# Designing a minibinder for an isochorismatase-like protein

How can a small helical protein grip a surface where greasy side chains lie among charged ones? That is the problem posed by this site on an isochorismatase-like domain-containing protein from Actinomycetes, where covering a nonpolar patch can also bury a charge.

Target sequence: MAAEAATGNERRATGDGGPVDPNRWALLTIDVQNDFVRADGPGTIAGTEALLPAMARAAAGFRTAGLPVFHLVRLYLPDGSNAERCRRASIAAGLRLVCPGSDGSQLHPTLAPPGGGVRLDERALLAGATQRVGPREWVLFKPRWGGFYATRLADELRALGVGTVAVVGANFPNCPRTTVYEASERDFDVVVVADAISRIYPRGLAECRDIGARVLDTGELLEALAALTGTAATAWPGG

Starting binder, with 70 residues in three helices: MARELTLDDLLELEELSQTSPEMRRVQDKFDRALDEILENGGFGDEDALDRAFEDFYEEADEVLRRHRRR

All structures and outcomes here are computed predictions, untested by experiment. Each step mutates the best design so far, called the template, and is compared with it. Mutated residues belong to the binder, and the residues they touch belong to the target.

## The rim of the site and the first helix

Step 1 puts glutamate in place of Leu34, which grazes Arg203, and methionine in place of Gly44, which grazes Cys86. Predicted binding drops, so the template stays. Glu34 finds no lasting partner, and Met44 only brushes Ser90 and Leu95. The binder's Glu14 and Phe30 lose their hold on the target's Arg209 and Tyr201, which may explain the decline.

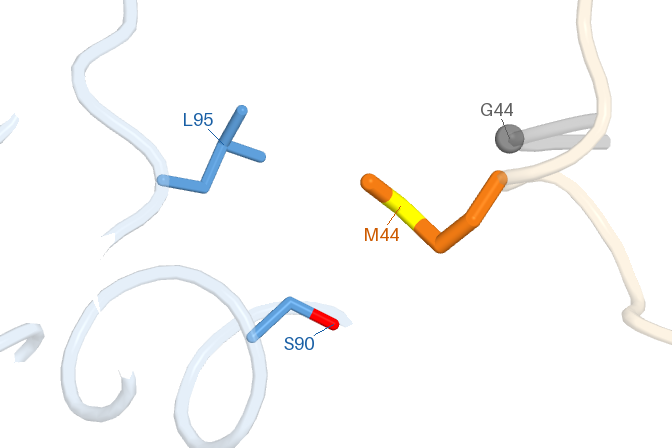
Methionine in place of Gly44 near target Ser90 and Leu95, with the old binder overlaid on the new pose (old side chain gray, new orange, target residues blue). Only one of the repeated predictions is pictured each time, with dashes for its possible hydrogen bonds; the text goes by what most predictions agree on, which may be fewer bonds.

Step 2 puts histidine in place of Leu7, which rests against Ala194, Val215, Leu216 and Asp217, and threonine in place of Gly44. Following these mutations, modelled binding is severely impaired, and both are discarded. The binder cannot be placed reliably, so contacts offer no explanation, and either mutation could be responsible.

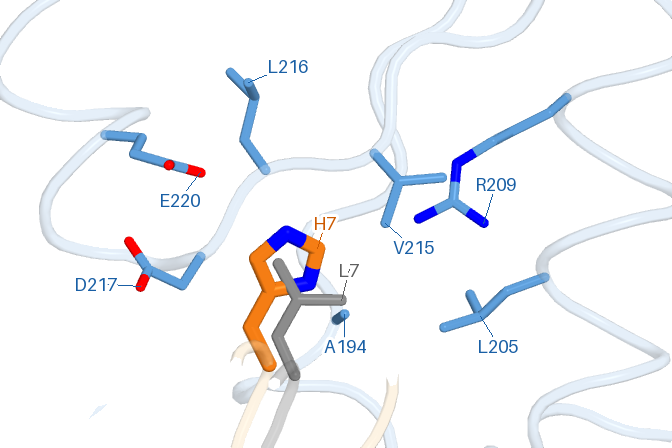
Histidine in place of Leu7, with target residues including Ala194, Val215 and Asp217.

Step 3 puts isoleucine in place of Leu10, which lies against Ile200, Tyr201, Pro202 and Leu205, and glutamine in place of Glu46, which forms a salt bridge with Arg87. The result is a predicted gain, and this becomes the template. Ile10 keeps the same partners, while Gln46 trades the salt bridge for contact with Ile45. That bridge seems dispensable, although neither mutation can be credited separately.

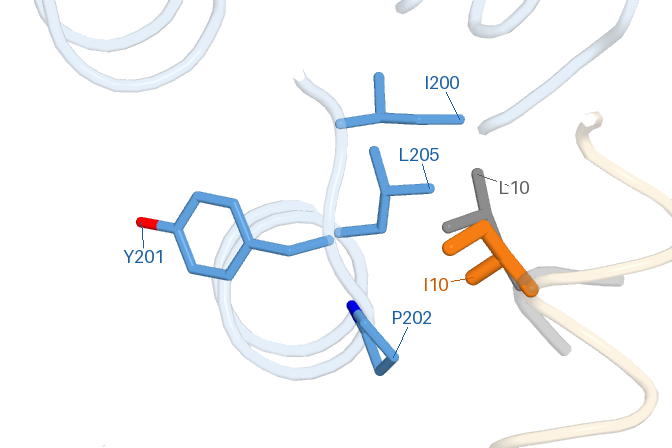
Isoleucine in place of Leu10, with target Ile200, Tyr201, Pro202 and Leu205.

Step 4 puts tyrosine in place of Ile10, on that same patch, tryptophan in place of Asp35, which skims Arg203, and leucine in place of Phe56, which covers Pro202. Computed binding falls steeply, and all are dropped. Tyr10 keeps the old partners, Trp35 engages nothing consistently, and Leu56 only grazes Tyr201 and Pro202. Contacts shift along the binder's first helix, with Leu7 leaving the target's Ala194, so the bulkier ring may be displacing that helix.

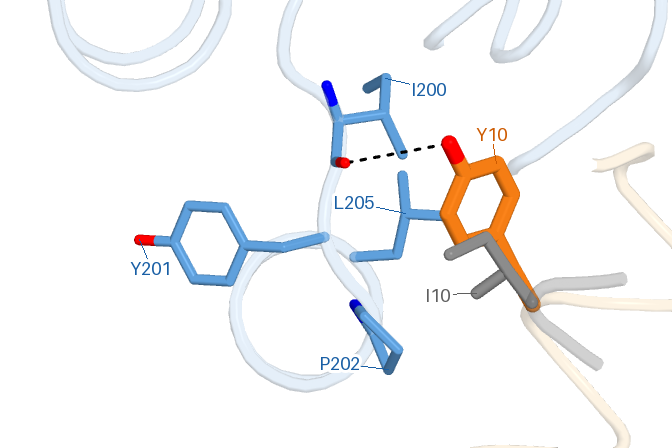
Tyrosine in place of Ile10, with target Ile200, Tyr201, Pro202 and Leu205.

Step 5 tries only glutamate in place of Leu7, in the pocket between Ala194 and Asp217. The complex shows far weaker predicted binding, so leucine stays. Glu7 still touches Val215 but brings its negative charge close to Asp217 and Glu220. Repulsion probably compounds the loss of nonpolar packing.

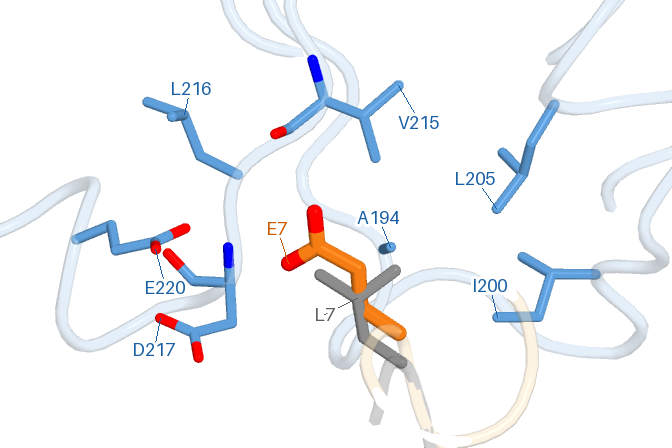
Glutamate in place of Leu7, with target residues including Val215, Asp217 and Glu220.

## The faces of the first and second helices

Step 6 puts glycine in place of both Leu11 and Asp35, which lightly touch Arg209 and Arg203 respectively. Modelled binding is about level with the template, which is retained. Neither glycine keeps a contact, suggesting that these side chains contribute little here, though a new backbone hydrogen bond from binder Gly44 to target Arg87 may offset some loss.

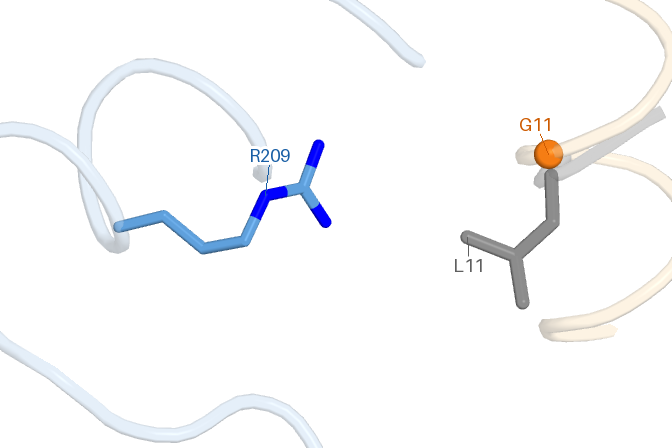
Glycine in place of Leu11, near target Arg209.

Step 7 tries glutamate in place of Phe30, whose ring sits against Tyr201. Binding drops sharply in the model, and the mutation is discarded. Glu30 has no persistent partner. A carboxylate prefers water and lacks a broad nonpolar face, so the lost ring contact is the likely cause.

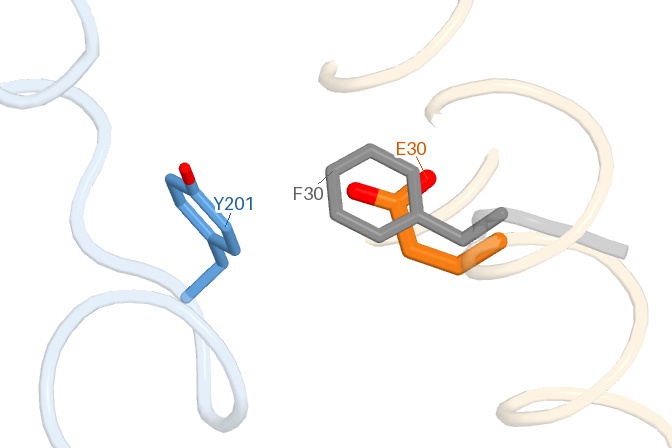
Glutamate in place of Phe30, near target Tyr201.

Step 8 puts tyrosine in place of Leu7, the neighbor of Ala194, Val215, Leu216 and Asp217. Following this mutation, predicted binding improves, and the template adopts it. Tyr7 gives up Leu216 but keeps the others and reaches Asp195, Ile200 and Leu205. A large, uncharged ring plausibly fills the pocket better while tolerating its acidic rim. The gain comes even though binder Tyr57 loses its hydrogen bond to the backbone of target Ile200.

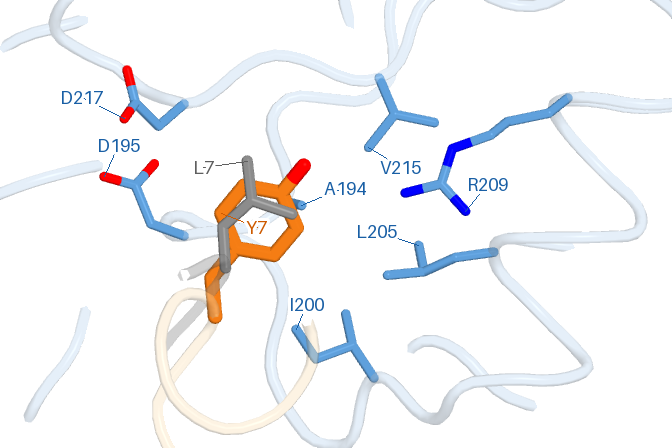
Tyrosine in place of Leu7, with target residues including Ala194, Asp195, Ile200, Leu205 and Val215.

## Along the target's stretch from Arg199 to Arg203

Step 9 puts glutamine in place of Leu34, which now leans on Tyr201, and alanine in place of Gly44, which brushes Cys86, Arg87 and Trp145. The result is a predicted loss, and neither is kept. Gln34 still meets Tyr201 and hydrogen-bonds to it and to Arg203, while Ala44 settles against Cys86. Binder Phe43, however, leaves target Pro173. New hydrogen bonds need not help, since polar groups must shed water to make them.

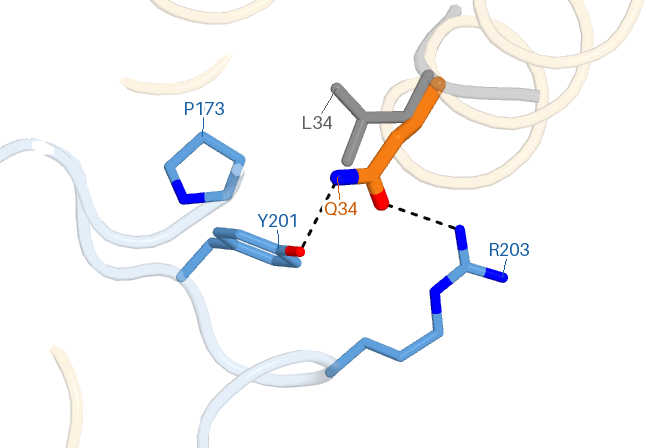
Glutamine in place of Leu34, with target Pro173, Tyr201 and Arg203.

Step 10 puts asparagine in place of Asp31, which now lies against Arg203 without its original salt bridge, and glutamate in place of Leu38, which has no regular partner. Computed binding rises, and both enter the template. Asn31 stays against Arg203, Glu38 remains unengaged, and binder Ile10 regains a contact with target Tyr201 that lapsed in step 8. These small shifts do not clearly explain the gain.

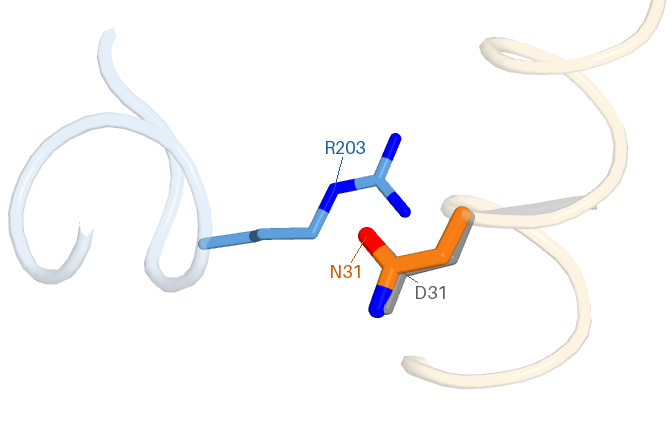
Asparagine in place of Asp31, beside target Arg203.

Step 11 puts tyrosine in place of Asn31, beside Arg203, and phenylalanine in place of Leu49, which contacts Pro173. The complex shows weaker predicted binding, so the template stands. Tyr31 meets Tyr201 and Arg203, hydrogen-bonding to the latter's backbone, but Phe49 only skims Pro173. Binder Phe43 loses both target Pro173 and its backbone hydrogen bond to Asn174, suggesting that the added bulk unseats the loop.

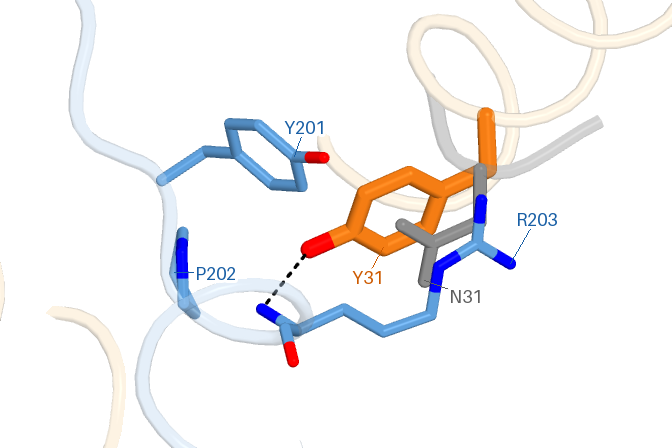
Tyrosine in place of Asn31, with target Tyr201, Pro202 and Arg203.

Step 12 puts tryptophan in place of Ile10, which touches Ile200, Tyr201 and Pro202, and tyrosine in place of Asp50, the salt-bridge partner of Arg199. The result is a large predicted loss, and both are dropped. Trp10 keeps the same neighbors, but binder Tyr7 loses target Leu205, and Tyr50 merely grazes Ala46 and Arg199. Crowding at position 10 would fit step 4, although the broken salt bridge could matter as much.

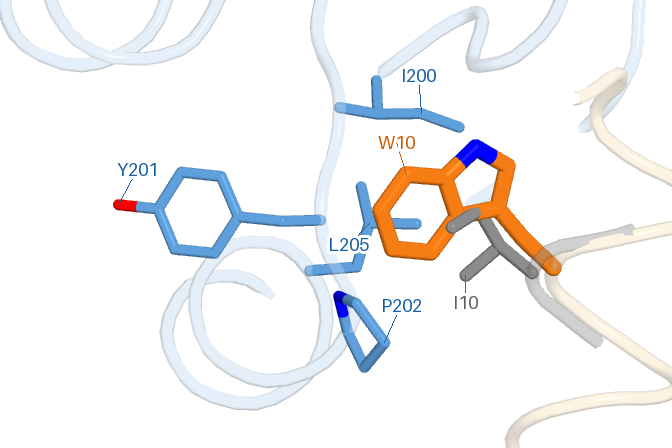
Tryptophan in place of Ile10, with target Ile200, Tyr201, Pro202 and Leu205.

## The connecting loop, the periphery and the third helix

Step 13 puts leucine in place of Phe43, which touches Pro173 and Asn174 and makes a backbone hydrogen bond with the latter, and alanine in place of Arg69, which has no fixed partner. Modelled binding holds roughly steady, leaving the template unchanged. Leu43 preserves the Pro173 contact and the hydrogen bond, and Ala69 stays unengaged, so the ring appears unnecessary.

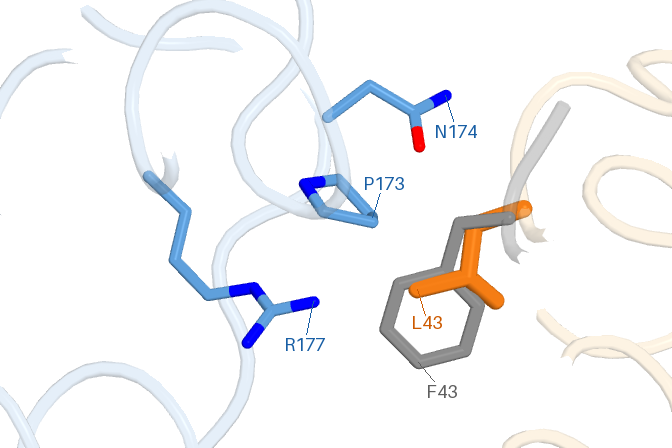
Leucine in place of Phe43, with target Pro173, Asn174 and Arg177.

Step 14 again puts leucine in place of Phe43, now with isoleucine in place of Leu13, which grazes Pro202, and valine in place of Gln27, which rests on that proline. Following these mutations, predicted binding improves, and all are carried forward. Leu43 meets Trp145 and keeps the Asn174 hydrogen bond, Ile13 still grazes Pro202, and Val27 disengages. Leu43 brought no gain in step 13, so the other mutations or the combination may be responsible; the contacts do not settle it.

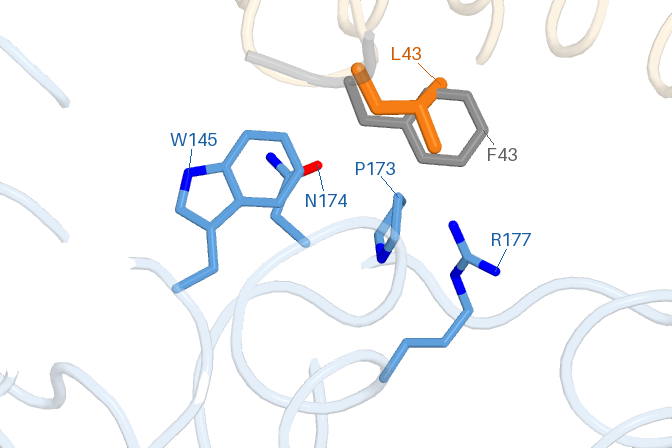
Leucine in place of Phe43, with target Trp145, Pro173, Asn174 and Arg177.

Step 15 puts lysine in place of Gln18 and asparagine in place of Ser20, neither of which regularly touches the target. The prediction is near parity, and the template stays. The new residues are also unengaged, as expected for polar swaps away from the interface.

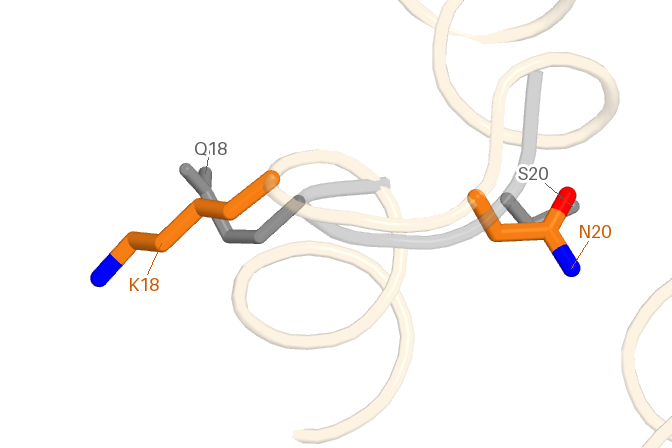
Lysine in place of Gln18 and asparagine in place of Ser20, with no target residue near enough to draw.

Step 16 puts alanine in place of Phe30, against Tyr201, phenylalanine in place of Leu49, against Pro173 and hydrogen-bonded to the Arg199 backbone, and proline in place of Phe53, which spans Pro173, Arg199 and Tyr201. Computed binding falls heavily, and none is kept. Ala30 loses contact, Phe49 retains only Pro173, and Pro53 just brushes Pro173 and Arg199. Target Arg199 switches its salt bridge from binder Asp50 to Glu4. Stripping the rings from around Tyr201 probably hurts, and proline may also distort the third helix.

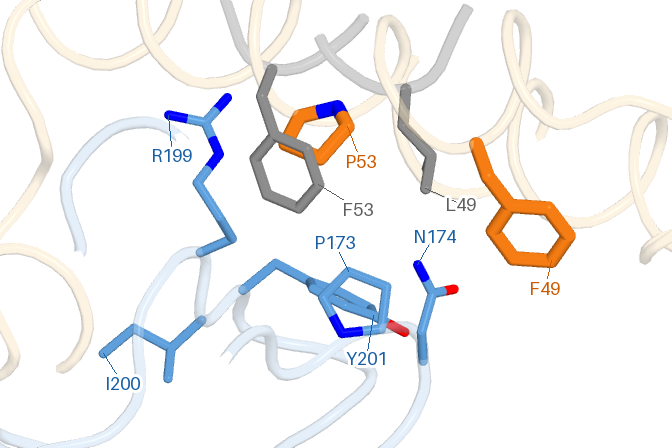
Proline in place of Phe53 and phenylalanine in place of Leu49, with target Pro173, Asn174, Arg199, Ile200 and Tyr201.

## What the site asks of a binder

The best design is the template from step 14, which carries the mutations of steps 3, 8, 10 and 14. Its interface is confidently modelled, and its predicted binding is far better than at the start.

Final sequence: MARELTYDDILEIEELSQTSPEMRRVVDKFNRALDEIEENGGLGDQDALDRAFEDFYEEADEVLRRHRRR

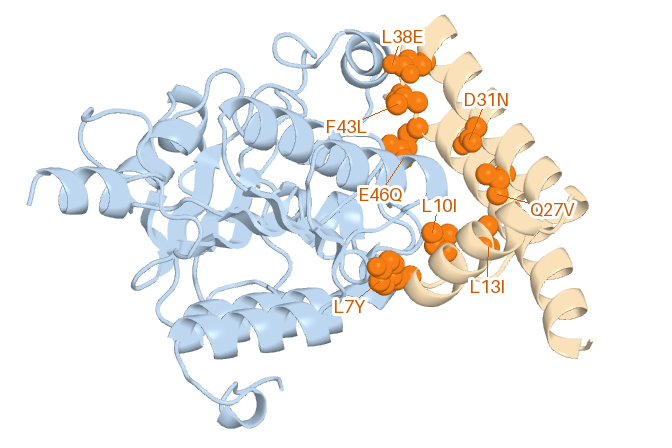
The whole final complex, with the target pale blue, the binder pale orange and side chains that differ from the start as orange spheres.

The predictions favor nonpolar cover for the target's stretch from Ile200 to Pro202 and the pocket beside it. The clearest evidence, from single mutations, supports tyrosine at binder position 7, between target Ala194, Leu205 and Val215, and phenylalanine at binder position 30, against target Tyr201. Glutamate at either position is strongly disfavored.

Combined mutations give softer guidance. They favor a medium aliphatic side chain at binder position 10, leucines at 34 and 49, and phenylalanines at 53 and 56, together covering target Pro173, Tyr201 and Pro202. Binder position 43 accepts leucine or phenylalanine, with a backbone hydrogen bond to target Asn174. Around this core, binder Glu14, Asp35 and Asp50 pair with target Arg209, Arg203 and Arg199, although Asp35 appears replaceable.

The predictions argue for caution with large rings at binder positions 10 and 49, proline in the third helix, and replacing Gly44, though none of these changes is tested alone. They most clearly disfavor trading the nonpolar anchors for negative charge, especially beside the target's Asp217 and Glu220.